Interviewer: A phenylalanine sits in a loop of our target, Repressor protein C from Escherichia phage P2, just beyond a run of methionine-bearing helices.

The target sequence is: MSNTISEKIVLMRKSEYLSRQQLADLTGVPYGTLSYYESGRSTPPTDVMMNILQTPQFTKYTLWFMTNQIAPEFGQIAPALAHFGQNETTSPHSGQKTG

Our 94-residue minibinder starts as: MTEREKAIEKFFRDFFTNALRILLRIIAGGDPELSAKADEMAATEPGSPEREAAKERYLSVLAEKDEAFARRVRELLRAFDESYRAEVEEAKRQ

The two are predicted to dock like this:
Amino acid sequence: MSNTISEKIVLMRKSEYLSRQQLADLTGVPYGTLSYYESGRSTPPTDVMMNILQTPQFTKYTLWFMTNQIAPEFGQIAPALAHFGQNETTSPHSGQKTG
Amino acid sequence: MTEREKAIEKFFRDFFTNALRILLRIIAGGDPELSAKADEMAATEPGSPEREAAKERYLSVLAEKDEAFARRVRELLRAFDESYRAEVEEAKRQ
């Protein structure tokens, strides 16, 4: 697994300048539960994961979330911080690994 | 298959199916025929012959409008299936 589910949730949230509380409010997921998801201590159930992905700010990240690929021609991009969060091992100039 | 392995497969099957529905609805852009075929596709099992047939029906409608667009969507669907298989296999190893 190139990116964990928890890592991707954090990258999407931070790239949209959302606090954990703001995302909790948007999704209806309690703050403490969201904290467990973001730390990787718990994996969100499918319905909760879909609530997170259906957050309007995140739908443009759906393809990336599921495949580590982008398609800008379809409005599907990666979160801005995803590239910096992987700089040490996945430099854009040296070739990027995809799952 | 163990109870753990069954749970892993169910989680990723449900997760990928629901995420696929999101992606296909974005591509459909409100077109009712594409939306119906997207729902048909999401109701099939990943990797099944039924899924492959549903993909062809969806892509055929897209290709009537824009053949290059349909080819790109075919590649995205292939990437989606590959990611599903990779995630399930990786999770089973852990």

How should we read the comparisons?

Designer: Every structure and binding effect here comes from calculation, with no measurement behind it. Each mutant is compared with the parent sequence, meaning the best design so far. The starting binder has no reliably predicted position on the target.

Interviewer: What does S83W do, in the binder's fourth helix?

Designer: The predicted effect is negative. A small polar serine becomes a bulky tryptophan, but neither version can be placed with confidence, so contacts cannot explain the loss.

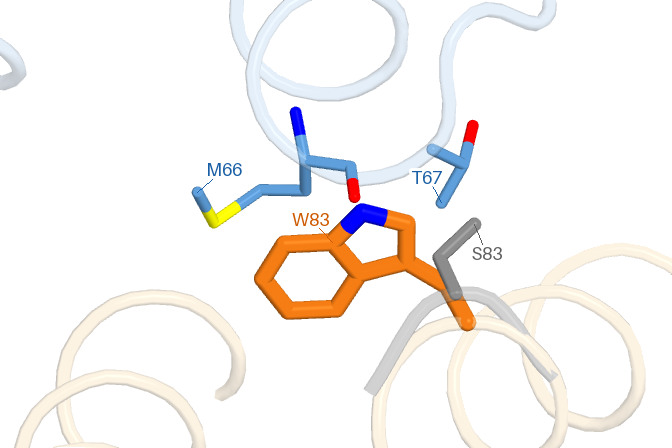
The S83W swap, with the old side chain in gray, the new one in orange, and target M66 and T67 in blue. Throughout, dashed lines are the polar contacts of just the one model drawn; the text goes by what most predictions agree on, which may be fewer bonds.

Interviewer: And D14Y in the first helix, with R72H and A79Y in the fourth?

Designer: Predicted affinity falls. Rings replace two charged side chains and an alanine, and the binding geometry stays uncertain, so I cannot single out a cause.

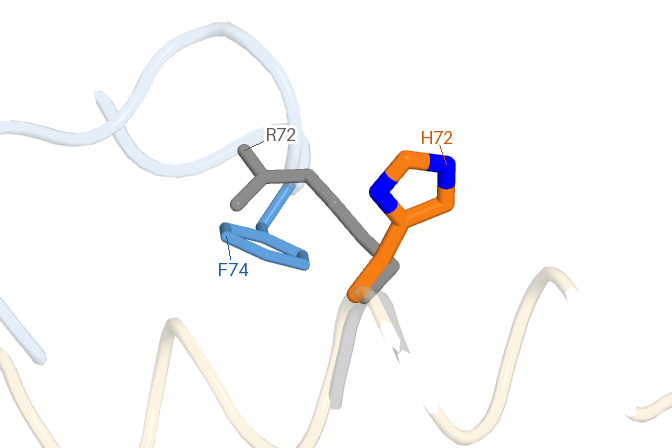
R72H near target F74, with the old binder overlaid on the new pose.

Interviewer: How about F15H with E90M?

Designer: That pair is predicted to impair binding. The first helix trades a hydrophobic ring for a more polar one, and the fourth loses a negative charge. Again, there is no dependable complex to interpret.

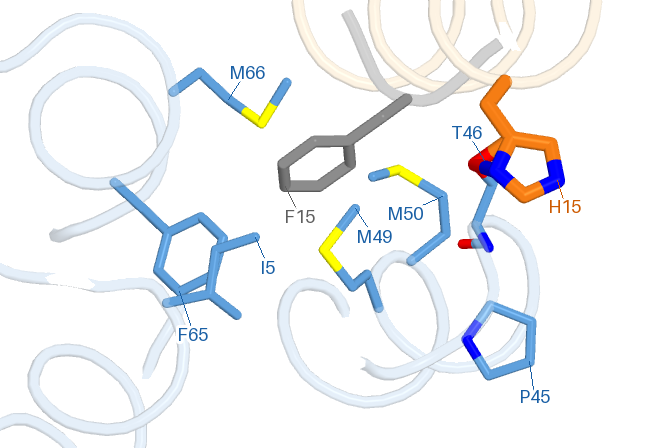
F15H among target I5, P45, T46, M49, M50, F65 and M66.

Interviewer: What happens with D14H, N18V and E87Y?

Designer: Predicted affinity is about level, so the parent sequence stays. This mutant does adopt a defined pose: binder H14 lies against target T46 and M50, V18 meets M50, and Y87 touches target I5 and hydrogen bonds to K8. Those contacts bring no clear advantage.

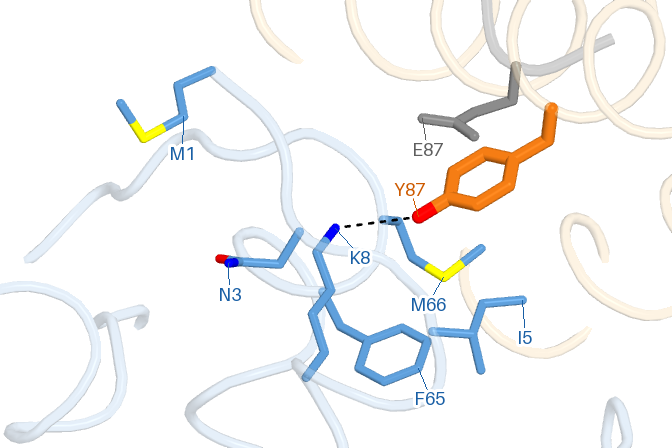
E87Y with target M1, N3, I5, K8, F65 and M66.

Interviewer: Suppose D14Y comes with A19N and F80T.

Designer: The predicted effect is negative. Binder positions 19 and 80, in the first and fourth helices, both turn polar. Losing hydrophobic surface might matter, but without a trustworthy pose that is conjecture.

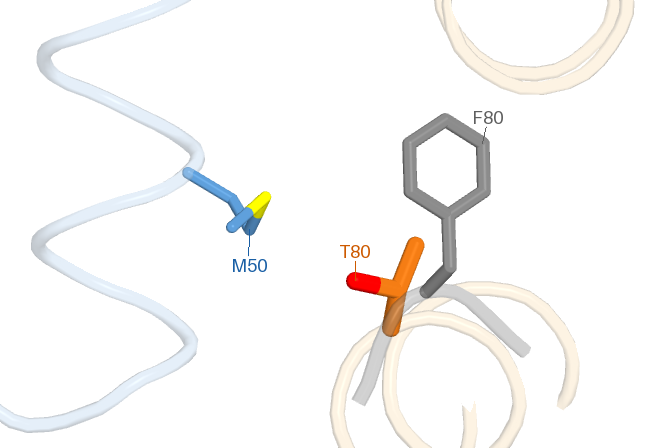
F80T and target M50, with the old binder superimposed on the new pose.

Interviewer: What about F69K, in the fourth helix?

Designer: Predicted affinity rises sharply, and this mutant becomes the parent sequence. The binder now has a defined position, with K69 resting against F74, the target's loop phenylalanine. Lysine can lay its hydrocarbon stem on a ring while keeping its charge in water, which may suit this spot. That contact alone does not obviously explain so large a gain.

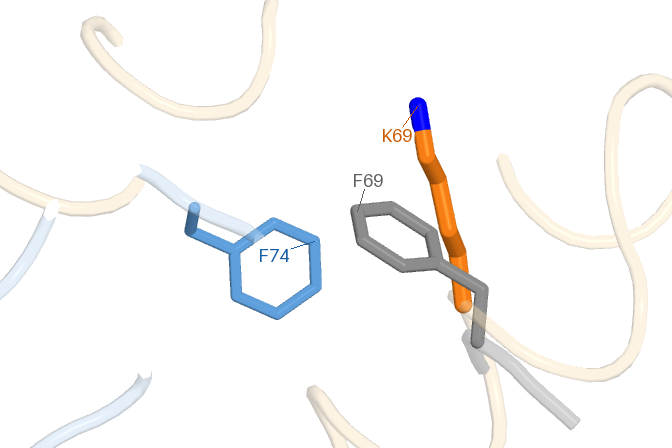
F69K beside target F74.

Interviewer: From there, what does E90R do?

Designer: It leaves predicted binding essentially unchanged and is not kept. Near the end of the binder's fourth helix, glutamate only grazes target M1, whereas arginine hydrogen bonds to its backbone. A bond to a chain end, which is probably mobile, may be worth little.

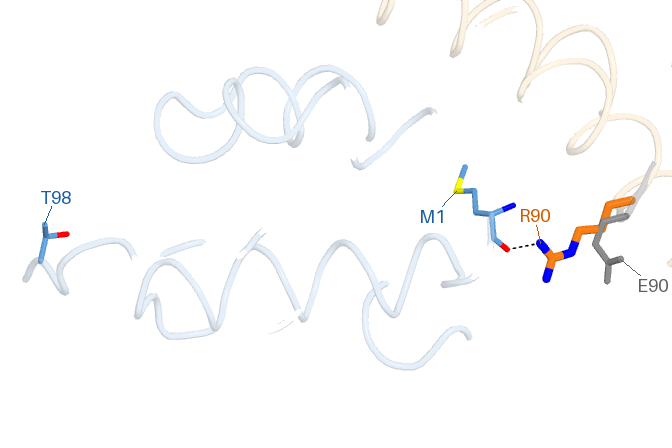
E90R with target M1 and T98.

Interviewer: And F12L together with Y58F?

Designer: They are predicted to impair binding. In the first helix, L12 sits more fully against target M1 than phenylalanine does, while position 58, in the third, has no lasting target contact either way. Binder F11 shifts from target T43 and P45 to T46. The swaps may disturb the binder's own packing, though the contacts leave the cause open.

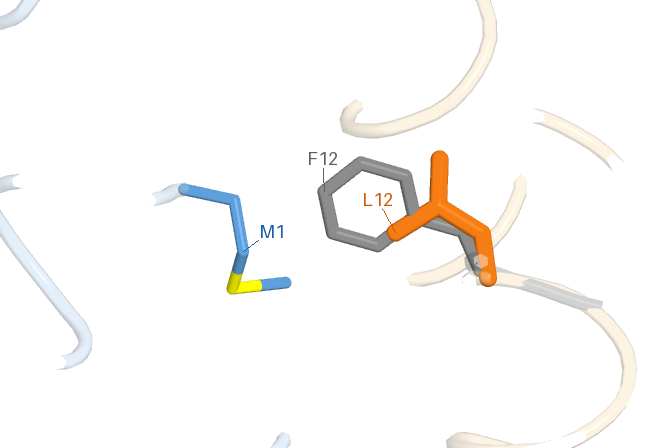
F12L next to target M1.

Interviewer: How do F12T, F16A and A79H fare?

Designer: The predicted effect is strongly negative. Binder F16 rests on target M66, which alanine hardly reaches. Position 79 loses target T67, and position 12 loses its faint touch on M1. Binder F15 also slips off target L53 and F65. Removing two rings plausibly hollows out the hydrophobic face, but the histidine may share the blame.

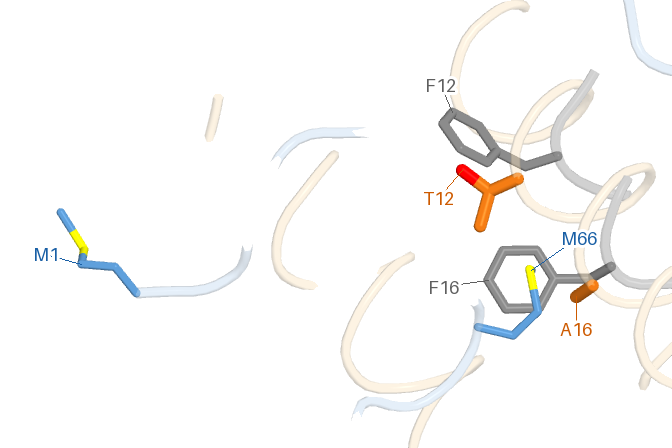
F16A and F12T with target M1 and M66.

Interviewer: What of D14N, A19G and A70Y?

Designer: Predicted affinity hardly moves, and the parent sequence stands. Binder position 14 loosens against target T46. Where A19 sits on target M66, glycine merely brushes M50, T62 and M66. Position 70, in the fourth helix, makes no sustained contact with either side chain. The combination seems tolerated, though opposing effects could be cancelling.

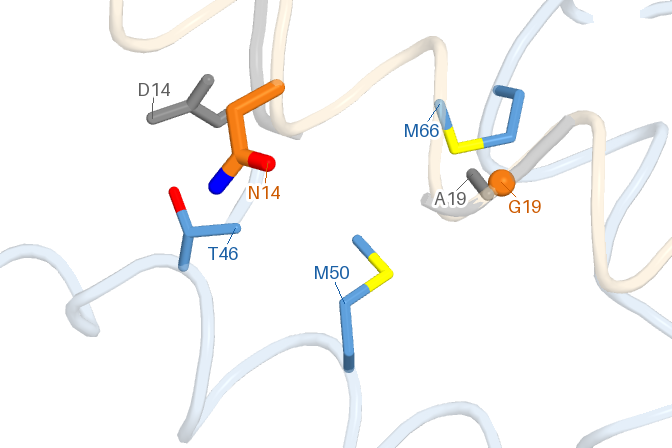
A19G and D14N near target T46, M50 and M66.

Interviewer: And R93S alone?

Designer: The predicted effect is neutral, so it is not carried forward. Neither arginine nor serine holds on to the target from this tip of the fourth helix. Binder E87 gains a hydrogen bond to target S2, without evident benefit.

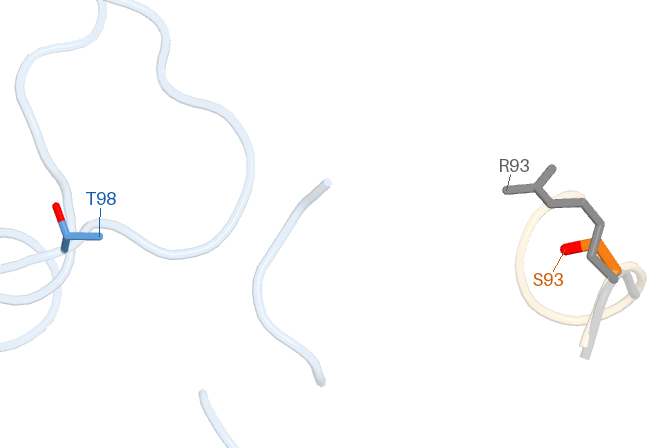
R93S shown with target T98.

Interviewer: What does E87V do?

Designer: Predicted binding stays about the same, and so the parent sequence is retained. The binder's glutamate leans on target M1, and valine gives that up. As with E90R, the start of the target chain appears to contribute little.

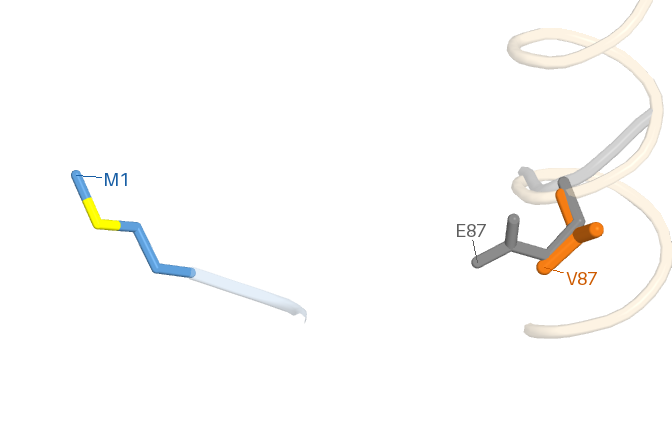
E87V shown with target M1.

Interviewer: How about F15L and N18K, both in the first helix?

Designer: Together they are predicted to improve binding, and both enter the parent sequence. Binder F15 touches target M49, M50, L53, F65 and M66, while the smaller leucine keeps M49 and M66 and adds T46. Position 18 lies against target M50 before and after. Leucine may fit this hydrophobic patch more comfortably, or lysine's longer stem may cover the methionine better. Neither swap appears alone, so the credit belongs to the pair.

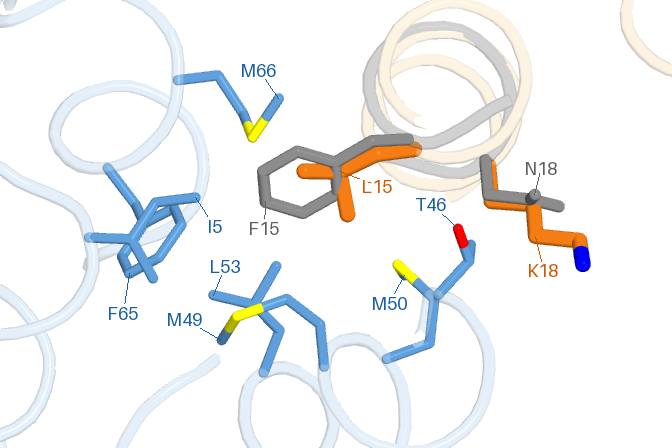
F15L and N18K among target I5, T46, M49, M50, L53, F65 and M66.

Interviewer: What happens when I26Q accompanies E90R?

Designer: Predicted affinity falls. In the binder's first helix, I26 rests on target T59, whereas glutamine hydrogen bonds to target Q76 and the backbone of F74. R90 just skims target S2. Meanwhile, binder R72 loses its bond to the target's I70 backbone, and A79 leaves T67. Since E90R alone is neutral in the earlier parent sequence, I suspect I26Q, whose new bonds may not repay the cost of shedding water and losing packing.

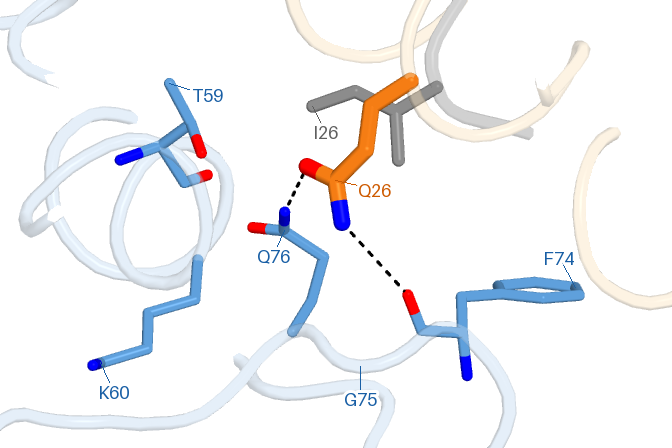
I26Q with target T59, K60, F74, G75 and Q76.

Interviewer: And F16L with F80E?

Designer: This mutant is predicted to impair binding severely. Binder F80 spans target L63, M66 and T67, but glutamate keeps only T67. Leucine at 16 scarcely reaches M66, and binder L15 loses that methionine too, although L20 picks it up. A charge beside a hydrophobic patch is probably costly, and so may be the smaller side chain at 16. Their shares cannot be separated.

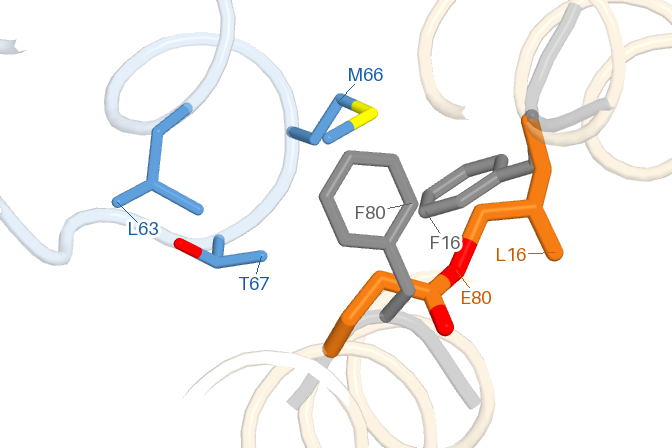
F80E and F16L beside target L63, M66 and T67.

Interviewer: What about F11Y, I22F and L76I?

Designer: The predicted effect is positive, and all three are kept. In the first helix, Y11 retains the ring's contacts with target T43 and P45, adds T46, and hydrogen bonds to the backbone of P44. F22 keeps target M50 and Q54 and extends to T59. In the fourth helix, I76 meets target L63 and F74, just as leucine does.

Nearby, binder D14 and K18 gain hydrogen bonds to target T46, and K18 forms a salt bridge with D47. Adding polar bonds while preserving the packing may be what helps, but no swap is isolated.

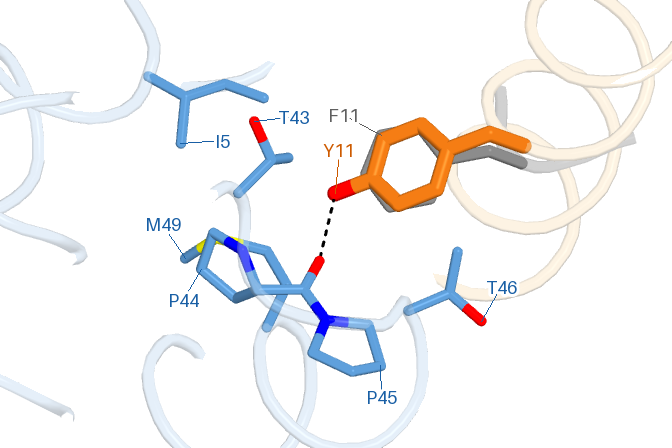
F11Y among target I5, T43, P44, P45, T46 and M49.

Interviewer: Which design comes out best overall?

Designer: The one carrying F11Y, F15L, N18K, I22F, F69K and L76I. Its predicted binding is far better than the start's, and its interface is modelled with confidence.

Its sequence is: MTEREKAIEKYFRDLFTKALRFLLRIIAGGDPELSAKADEMAATEPGSPEREAAKERYLSVLAEKDEAKARRVREILRAFDESYRAEVEEAKRQ

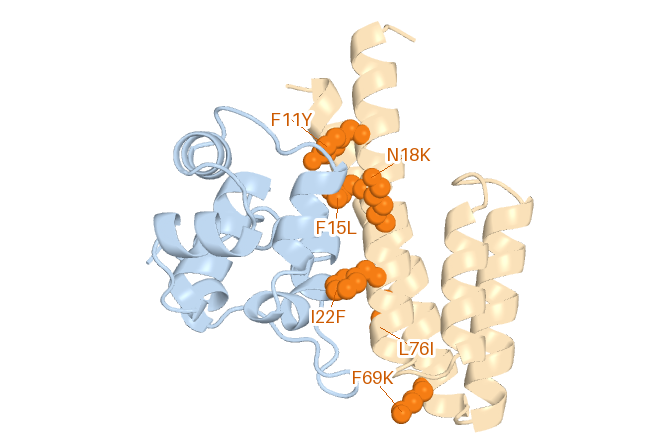
The whole final complex, with the target in pale blue, the binder in pale orange, and side chains that differ from the start as orange spheres.

Interviewer: So what does this target want from a binder?

Designer: The predictions favor two helices laying a hydrophobic face over target M49, M50, L63, M66 and T67. On the binder, that means leucine at 15, phenylalanines at 16, 22 and 80, and alanines at 19 and 79. Around target F74, they favor aliphatic side chains at binder 27, 73 and 76, and lysine over phenylalanine at 69, the clearest single gain. Binder R72 also lies against that ring, while bonding to the target's I70 backbone and pairing with E73.

Along target T43 to D47, the preferred design combines packing with polar bonds, using tyrosine at 11, aspartate at 14 and lysine at 18. Binder positions 87, 90 and 93 each tolerate a swap and seem to offer little.

The predictions argue against tryptophan at 83, and against combinations that shrink F12 or F16, make 15, 26 or 80 polar, or put a ring at 79. They favor new hydrogen bonds where the hydrophobic packing stays intact.